Researcher: The target is a polymerase nucleotidyl transferase domain-containing protein from unclassified Elusimicrobiota, possibly just one domain of it: MIDQEIVNRTIPILKSYGVARASIFGSFVRGEQTPKSDIDLLIQPPLGMTLFGLGGLCSDLEDALHRPVDLVQYDFIKPSLRKTIMNEKIDIL

The starting binder is an antibody Fv: VH: EVQLVQSGAEVKKPGASVKVSCKASGYTFTEYHMSWVRQAPGQRLEWMGYITGKSGMAKYNEKFTGRVTITRDTSASTAYMELSSLRSEDTAVYYCARIGKYDDEDYGGYFDYWGQGTLVTVSS VL: DIQMTQSPSSLSASVGDRVTITCRASQDVDDQLNWYQQKPGKAPKLLLYYATNLQSGVPSRFSGSGSGTDYTLTISSLQPEDFATYFCQQDFEYPFTFGGGTKVEIK

In silico complex, binder last:
Amino acid sequence: MIDQEIVNRTIPILKSYGVARASIFGSFVRGEQTPKSDIDLLIQPPLGMTLFGLGGLCSDLEDALHRPVDLVQYDFIKPSLRKTIMNEKIDIL
Amino acid sequence: EVQLVQSGAEVKKPGASVKVSCKASGYTFTEYHMSWVRQAPGQRLEWMGYITGKSGMAKYNEKFTGRVTITRDTSASTAYMELSSLRSEDTAVYYCARIGKYDDEDYGGYFDYWGQGTLVTVSS
Amino acid sequence: DIQMTQSPSSLSASVGDRVTITCRASQDVDDQLNWYQQKPGKAPKLLLYYATNLQSGVPSRFSGSGSGTDYTLTISSLQPEDFATYFCQQDFEYPFTFGGGTKVEIK
């Protein structure tokens, strides 16, 4: 499976930004990833996190995982994908 | 009981701004998103945007081209909507409406409780 | 934007009648379709969400059906308090959009 390495590298970075809730979803959970696939993460940002903070978090995750990262907030899941994402996600934090 | 109580009616001139408040009670304010919806006389309802409960970030209908700002004060359990550069076609009743949940962390996009509405009249 | 078209725009009915209102979306909304009732001078009231789920406190004479692009609100036996305007709304994609409404009047 995934990718305990992905999880192990992700959690410390999330915690350093004050993120206490996160999940992984998408192709990496389904085993359908390609060399071009992003790692898809759901996060709950802490109160007061700015767009700059989210950008910094994304950049640090990409550096640590050596792969593009797509950060999605639980509160802003694209409505047309909500059912799919909520059914497939695996909670990591 | 969930209640959403809005500020009173406003009369404004073109070019002005209006800020409508929506005080919530009967639930934990930060656990739900709050939406704003308007209805011009004889017209359909029109979604303006919402603010998230936990993080306080807003999502807007792009139709309003940056004229709308949605904020909140969590200590007062109050959401706000400000519409700037008012035009006569902005004359409408403005509602706050809470976004419902399917489950504890699974939000829908339906509006389960509504404020009483705030009439904003824009006239020269 | 997803366009929501309701039909009819108005209808006349008697107490006890079965009333059917339709809502058509310009694309598949995967049951992410909600229904509201609005009386003159009042805020809308949620009746149904996710096409078929009855909101708490709403009488069982209201029901929803449909899939894809075509959805229906049914009132099985119209009551005096049901004379109002009814709106559908999609929450499948932003911006959330509403139908133009169906006014149900006394015959």
């Amino acid at each position: 499976m995934i990718d305990q390495e992905i999880v192990n590298r992700t959690i410390p970075i999330l915690k350093s930004y004050g993120v206490a809730r996160a999940s992984i979803f998408g192709s990496f959970v389904r085993g359908e990833q390609t060399p071009k696939s992003d790692i898809d993460l759901l996060i709950q940002p802490p109160l007061g996190m700015t767009l700059f903070g989210l950008g910094g978090l994304c950049s640090d995750l990409e550096d640590a995982l050596h792969r593009p990262v797509d950060l999605v907030q639980y509160d802003f899941i694209k409505p047309s994908l909500r059912k799919t994402i909520m059914n497939e996600k695996i909670d990591i934090l | 009981e969930v209640q959403l109580v809005q500020s009173g009616a406003e009369v404004k001139k073109p070019g002005a701004s209006v800020k409508v408040s929506c005080k919530a009670s009967g639930y934990t304010f930060t656990e739900y998103h709050m939406s704003w919806v308007r209805q011009a006389p004889g017209q359909r309802l029109e979604w303006m945007g919402y603010i998230t409960g936990k993080s306080g970030m807003a999502k807007y209908n792009e139709k309003f081209t940056g004229r709308v700002t949605i904020t909140r004060d969590t200590s007062a359990s109050t959401a706000y909507m400000e519409l700037s550069s008012l035009r006569s076609e902005d004359t409408a009743v403005y509602y706050c409406a809470r976004i419902g949940k399917y489950d504890d962390e699974d939000y829908g996009g339906y509006f389960d409780y509504w404020g009483q509405g705030t009439l904003v009249t824009v006239s020269s | 934007d997803i366009q929501m078209t309701q039909s009819p725009s108005s209808l006349s009915a008697s107490v006890g009648d079965r009333v059917t209102i339709t809502c058509r979306a310009s694309q598949d909304v995967d049951d992410q379709l909600n229904w509201y009732q609005q009386k003159p001078g009042k805020a809308p009231k949620l009746l149904l969400y996710y096409a078929t789920n009855l909101q708490s406190g709403v009488p069982s004479r209201f029901s929803g059906s449909g899939s894809g692009t075509d959805y229906t609100l049914t009132i099985s036996s119209l009551q005096p308090e049901d004379f109002a305007t009814y709106f559908c709304q999609q929450d499948f994609e932003y911006p959330f959009t509403f139908g133009g409404g169906t006014k149900v009047e006394i015959k």

Where does it sit?

Modeller: Over the target's Tyr74 to Lys78 loop and the helical stretch from Pro79 to Met86, reaching Arg21 and Gln44 on the strands. Numbering is sequential along each chain; binder residues are marked VH or VL, and all others are the target's. Every structure and binding outcome here is predicted, not measured.

Researcher: VH Thr52, in CDR-H2, rests against Asp75 and Phe76. Tell me if T52R compromises binding.

Modeller: Yes, predicted binding is compromised, and no reliable pose emerges. Arginine could in principle pair with Asp75, but is probably too long for this spot.

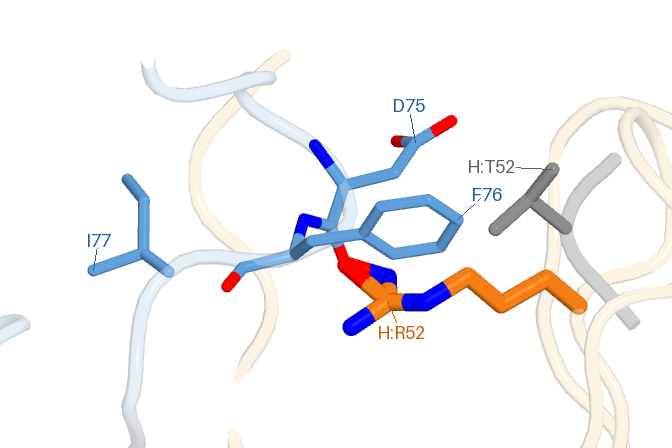
VH T52R near Asp75, Phe76 and Ile77, with the old side chain gray, the new one orange and target residues blue. These views use one predicted model apiece and draw its polar contacts as dashes; the description keeps to bonds found in a majority of the models.

Researcher: VH Tyr107, in CDR-H3, only grazes Asp75 and Arg82. What happens to binding with Y107I?

Modeller: Predicted binding stays about level, so the tyrosine stays. Isoleucine makes a backbone hydrogen bond to Arg82, and VH Glu105 pairs with Lys89 but nears the like-charged Asp91. VH Lys59 leaves Phe76, and VH Tyr102 leaves Arg82. Gains and losses may cancel.

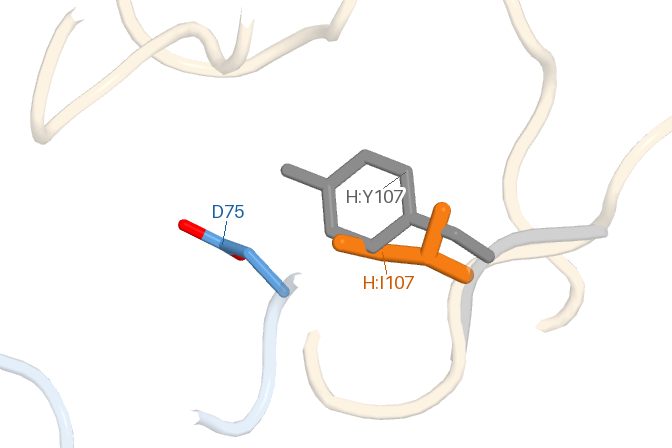
VH Y107I beside Asp75.

Researcher: VH Ser55, in CDR-H2, brushes Gln44, Leu47, Gln73 and Asp75. Does S55T sacrifice binding strength?

Modeller: No, predicted strength improves, and this becomes the baseline. Threonine settles against Pro45, although VH Lys59 loses Phe76. The added methyl probably supplies a nonpolar contact that serine cannot.

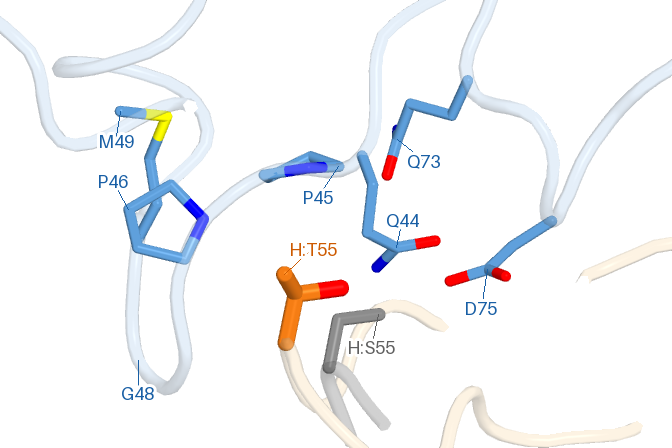
VH S55T among Gln44, Pro45, Gln73 and Asp75.

Researcher: VL Tyr94, in CDR-L3, lies against Pro79. Tell me if Y94A compromises binding.

Modeller: Yes, severely in the prediction, which finds no dependable pose. Aromatic rings stack well on proline, and alanine probably leaves Pro79 uncovered.

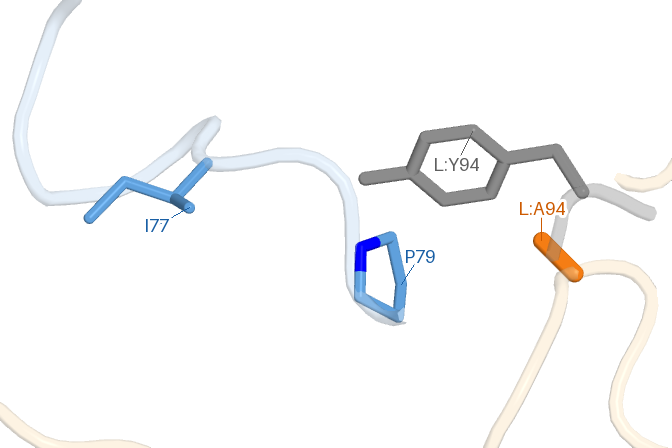
VL Y94A near Ile77 and Pro79.

Researcher: In the same loop, VL Phe92 touches Ser80 and shares a backbone hydrogen bond with it, while VL Phe96 meets Pro79. What happens with F92L+F96L?

Modeller: Predicted binding deteriorates sharply, with no trustworthy pose. Leucine is hydrophobic but lacks the flat face that may suit this surface. Either change, or both, could be responsible.

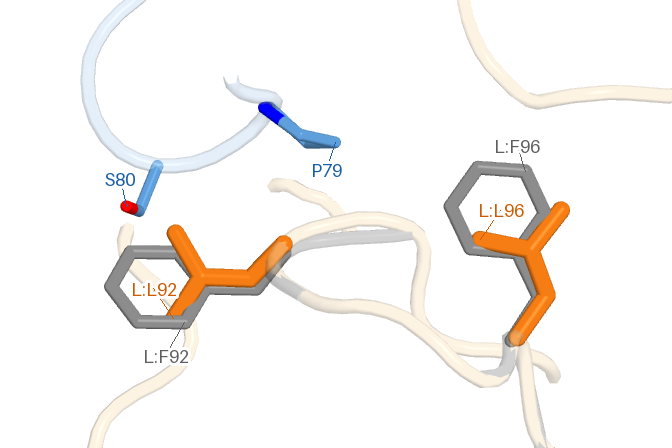
VL F92L+F96L near Pro79 and Ser80, with the variant laid onto the earlier design's pose.

Researcher: Back to VL Tyr94 on Pro79. Does Y94W sacrifice strength?

Modeller: No, predicted strength improves, and tryptophan joins the baseline. It keeps Pro79 and adds Phe76 and Lys78. Taken with the alanine result, this suggests the position rewards a broad aromatic surface.

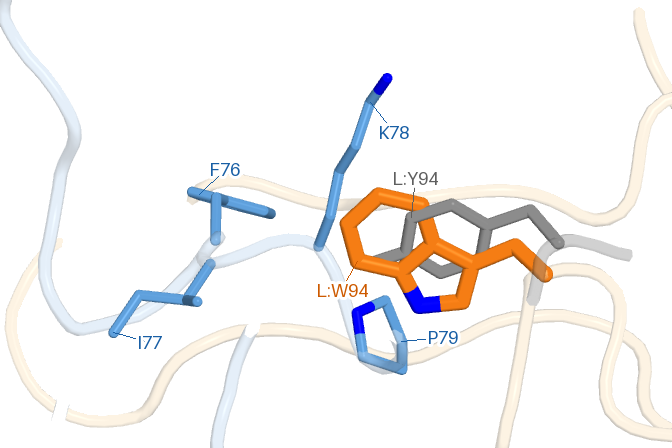
VL Y94W with Phe76, Ile77, Lys78 and Pro79.

Researcher: VH Tyr50, in CDR-H2, touches Phe76 and hydrogen-bonds to the Asp75 backbone. VH Glu105, in CDR-H3, contacts Tyr74 and forms a salt bridge with Arg21, but sits near Asp75. Tell me if Y50F+E105F compromises binding.

Modeller: It doesn't; it greatly strengthens predicted binding, and both changes carry forward. VH Phe50 keeps Phe76 without the hydrogen bond, and VH Phe105 lies against Arg21, Gln44 and Tyr74. Added packing and relief from repulsion by Asp75 may outweigh the lost polar bonds, though the credit can't be divided.

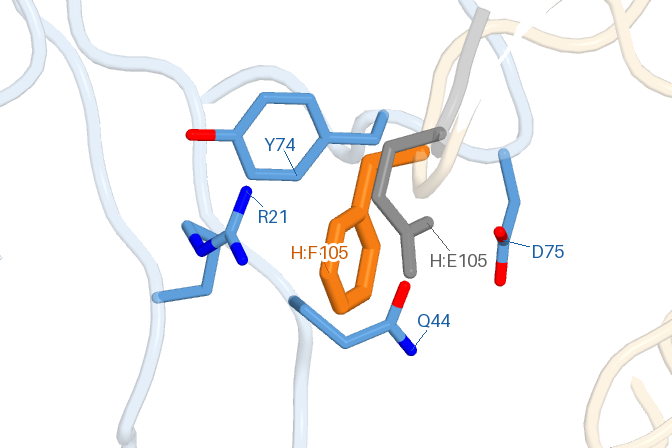
VH E105F among Arg21, Gln44, Tyr74 and Asp75.

Researcher: VH Phe50 now sits on Phe76, and VH Thr55 on Pro45. What happens with F50W+T55V?

Modeller: Predicted binding deteriorates badly. Both new residues keep those partners, while VH Lys54 loses Gln44. The contacts explain little: tryptophan may be too bulky, or the threonine hydroxyl may matter.

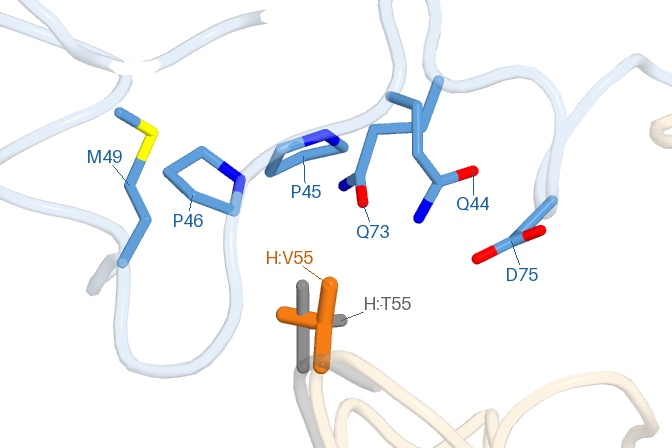
VH T55V near Gln44, Pro45, Gln73 and Asp75.

Researcher: VH Thr52 still contacts Asp75 and Phe76. Does T52N sacrifice strength?

Modeller: Yes, a great deal of predicted strength. Asparagine hydrogen-bonds to Asp75 but gives up Phe76. VH Lys54 also loses Gln44, and VL Asp30 loses its salt bridge to Lys83. Threonine's compact fit against both neighbours seems worth more than the new bond.

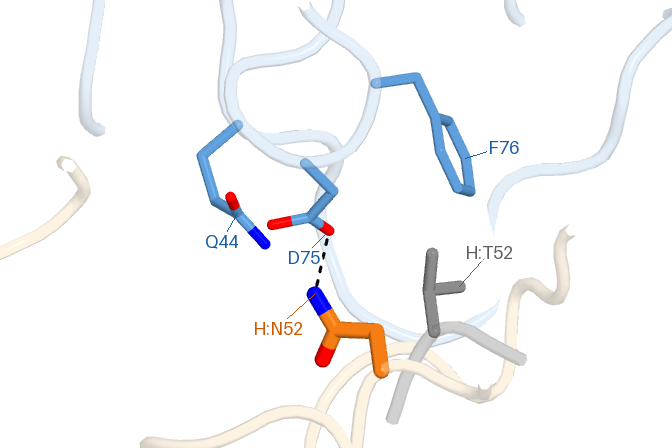
VH T52N near Gln44, Asp75 and Phe76.

Researcher: VH Met57, in CDR-H2, reaches Leu51, Leu54 and Phe76, and VH Phe105 covers Arg21, Gln44 and Tyr74. Tell me if M57T+F105P compromises binding.

Modeller: Yes, predicted binding is heavily compromised. Threonine retains only Phe76, and proline makes no lasting contact. The pose moves: VH Lys59 regains Phe76, but VH Lys54, Thr55 and Asp106 lose Gln44, Pro45 and Arg82 respectively. Both replacements probably lack reach, and proline may also distort CDR-H3.

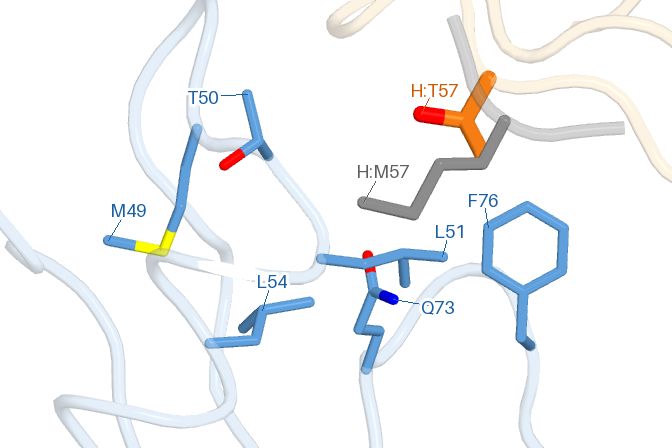
VH M57T near Thr50, Leu51, Leu54 and Phe76.

Researcher: VH Phe50 rests on Phe76, while VH Tyr107 skims Tyr74, Asp75 and Arg82. What happens with F50H+Y107V?

Modeller: Predicted binding deteriorates. Histidine hardly meets Phe76, and valine only skims Asp75 and Arg82. I suspect the smaller, more polar ring at VH 50, since isoleucine was tolerated at VH 107, but this pair can't settle it.

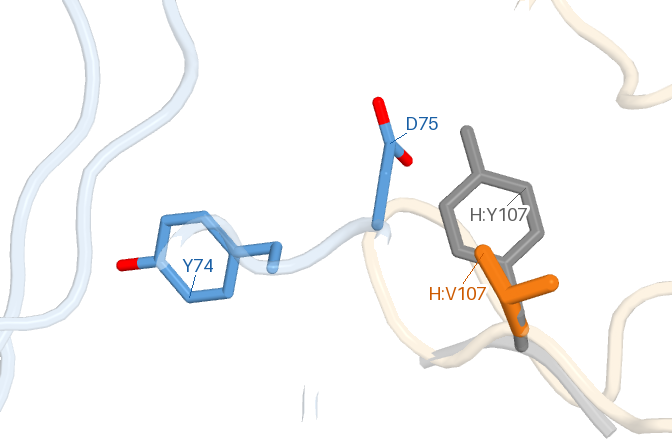
VH Y107V beside Tyr74 and Asp75.

Researcher: Take VH Phe105 alone, against Arg21, Gln44 and Tyr74. Does F105M sacrifice strength?

Modeller: No, predicted strength is roughly preserved, and the baseline is unchanged. Methionine keeps the same partners, and VH Asp104 gains a salt bridge to Arg21. A sizeable nonpolar side chain seems to suffice, aromatic or not.

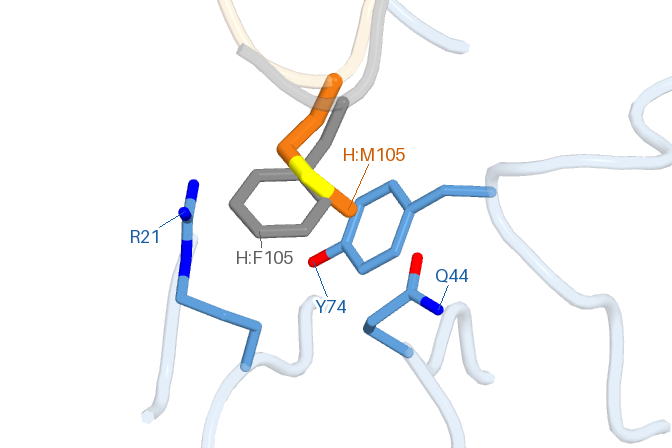
VH F105M with Arg21, Gln44 and Tyr74.

Researcher: VH Thr52 lies against Asp75 and Phe76, and VH Tyr107 lightly touches Tyr74, Asp75 and Arg82. Tell me if T52N+Y107L compromises binding.

Modeller: Yes, predicted binding falls steeply. Asparagine again bonds to Asp75, and leucine makes a backbone hydrogen bond to Arg82. The binder shifts, bringing VH Lys59 onto Phe76 but pulling VH His33 off Asp75, VH Phe50 off Phe76 and VH Lys54 off Gln44. T52N was costly alone, so it could account for the drop.

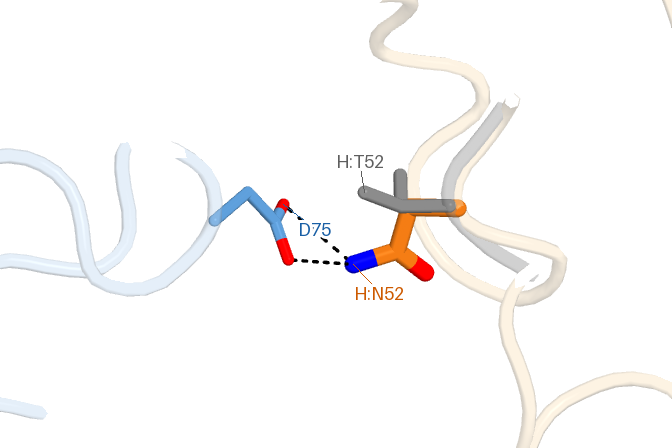
VH T52N beside Asp75, with the old binder laid onto the new pose.

Researcher: VH Phe50 contacts Phe76, and VL Tyr50, in CDR-L2, hydrogen-bonds to Lys83. What happens with VH F50P+VL Y50K?

Modeller: Predicted binding deteriorates drastically, leaving no credible pose. Proline removes the aromatic partner for Phe76 and may disturb the backbone, while lysine could repel Lys83. Their effects can't be separated.

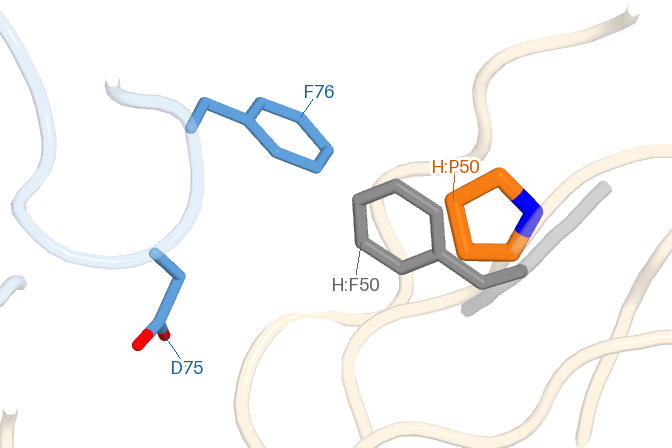
VH F50P near Asp75 and Phe76.

Researcher: VH His33, in CDR-H1, presses against Asp75 and hydrogen-bonds to it, and VH Phe105 meets Arg21, Gln44 and Tyr74. Does H33N+F105L sacrifice strength?

Modeller: No, predicted strength improves, and both enter the baseline. Asparagine keeps the hydrogen bond, and leucine keeps phenylalanine's partners. VH Met57 gains Thr50, VH Tyr107 settles on Tyr74, and VH Asp104 pairs with Arg21. Smaller side chains may let their neighbours seat better, though neither change is isolated.

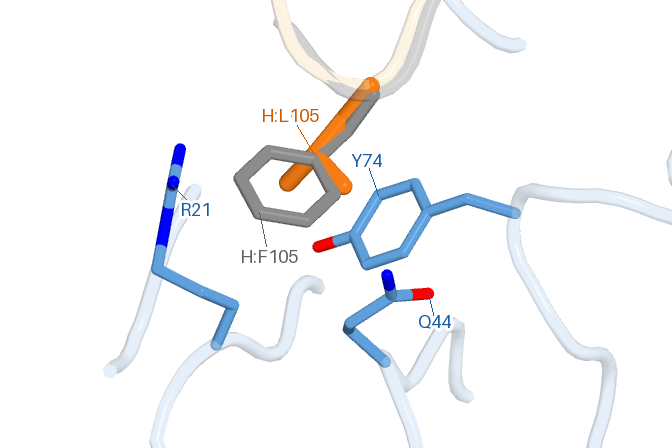
VH F105L with Arg21, Gln44 and Tyr74.

Researcher: Which design comes out best overall?

Modeller: That one, with a confidently modelled interface and far better predicted binding than the start. It carries VH H33N+Y50F+S55T+E105L and VL Y94W: VH: EVQLVQSGAEVKKPGASVKVSCKASGYTFTEYNMSWVRQAPGQRLEWMGFITGKTGMAKYNEKFTGRVTITRDTSASTAYMELSSLRSEDTAVYYCARIGKYDDLDYGGYFDYWGQGTLVTVSS VL: DIQMTQSPSSLSASVGDRVTITCRASQDVDDQLNWYQQKPGKAPKLLLYYATNLQSGVPSRFSGSGSGTDYTLTISSLQPEDFATYFCQQDFEWPFTFGGGTKVEIK

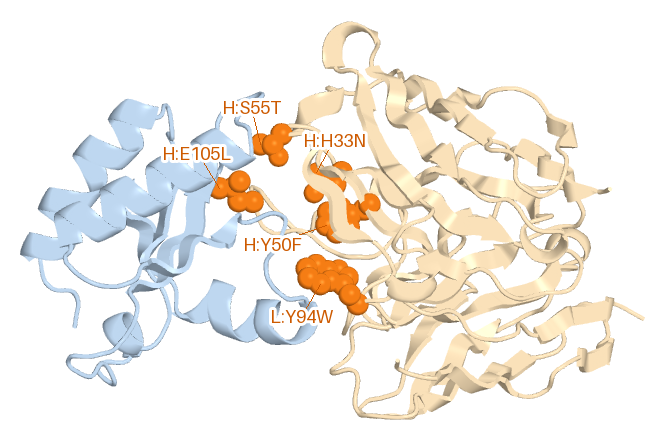
The final complex, with the target pale blue, the binder pale orange and side chains that differ from the start as orange spheres.

Researcher: What does this target want from a binder?

Modeller: The predictions favor aromatic cover from Phe76 to Ser80: phenylalanine at VH 50, tryptophan at VL 94, and the phenylalanines at VL 92 and 96 left in place. They favor threonine at VH 52 against Asp75 and Phe76, threonine at VH 55 against Pro45, and a long nonpolar residue at VH 57 to reach Leu51 and Leu54. VH 105 appears to suit leucine, methionine or phenylalanine over Arg21, Gln44 and Tyr74. Polar contacts complete the modelled interface, with VH Asn33 bonding to Asp75, and VH Asp104 and Asp106 pairing with Arg21 and Arg82.

They disfavor arginine or asparagine at VH 52 and a small residue at VL 94. On evidence from paired changes only, they also argue against tryptophan or histidine at VH 50, and proline at VH 50 or 105. Above all, they discourage trading packing on Phe76 for another hydrogen bond.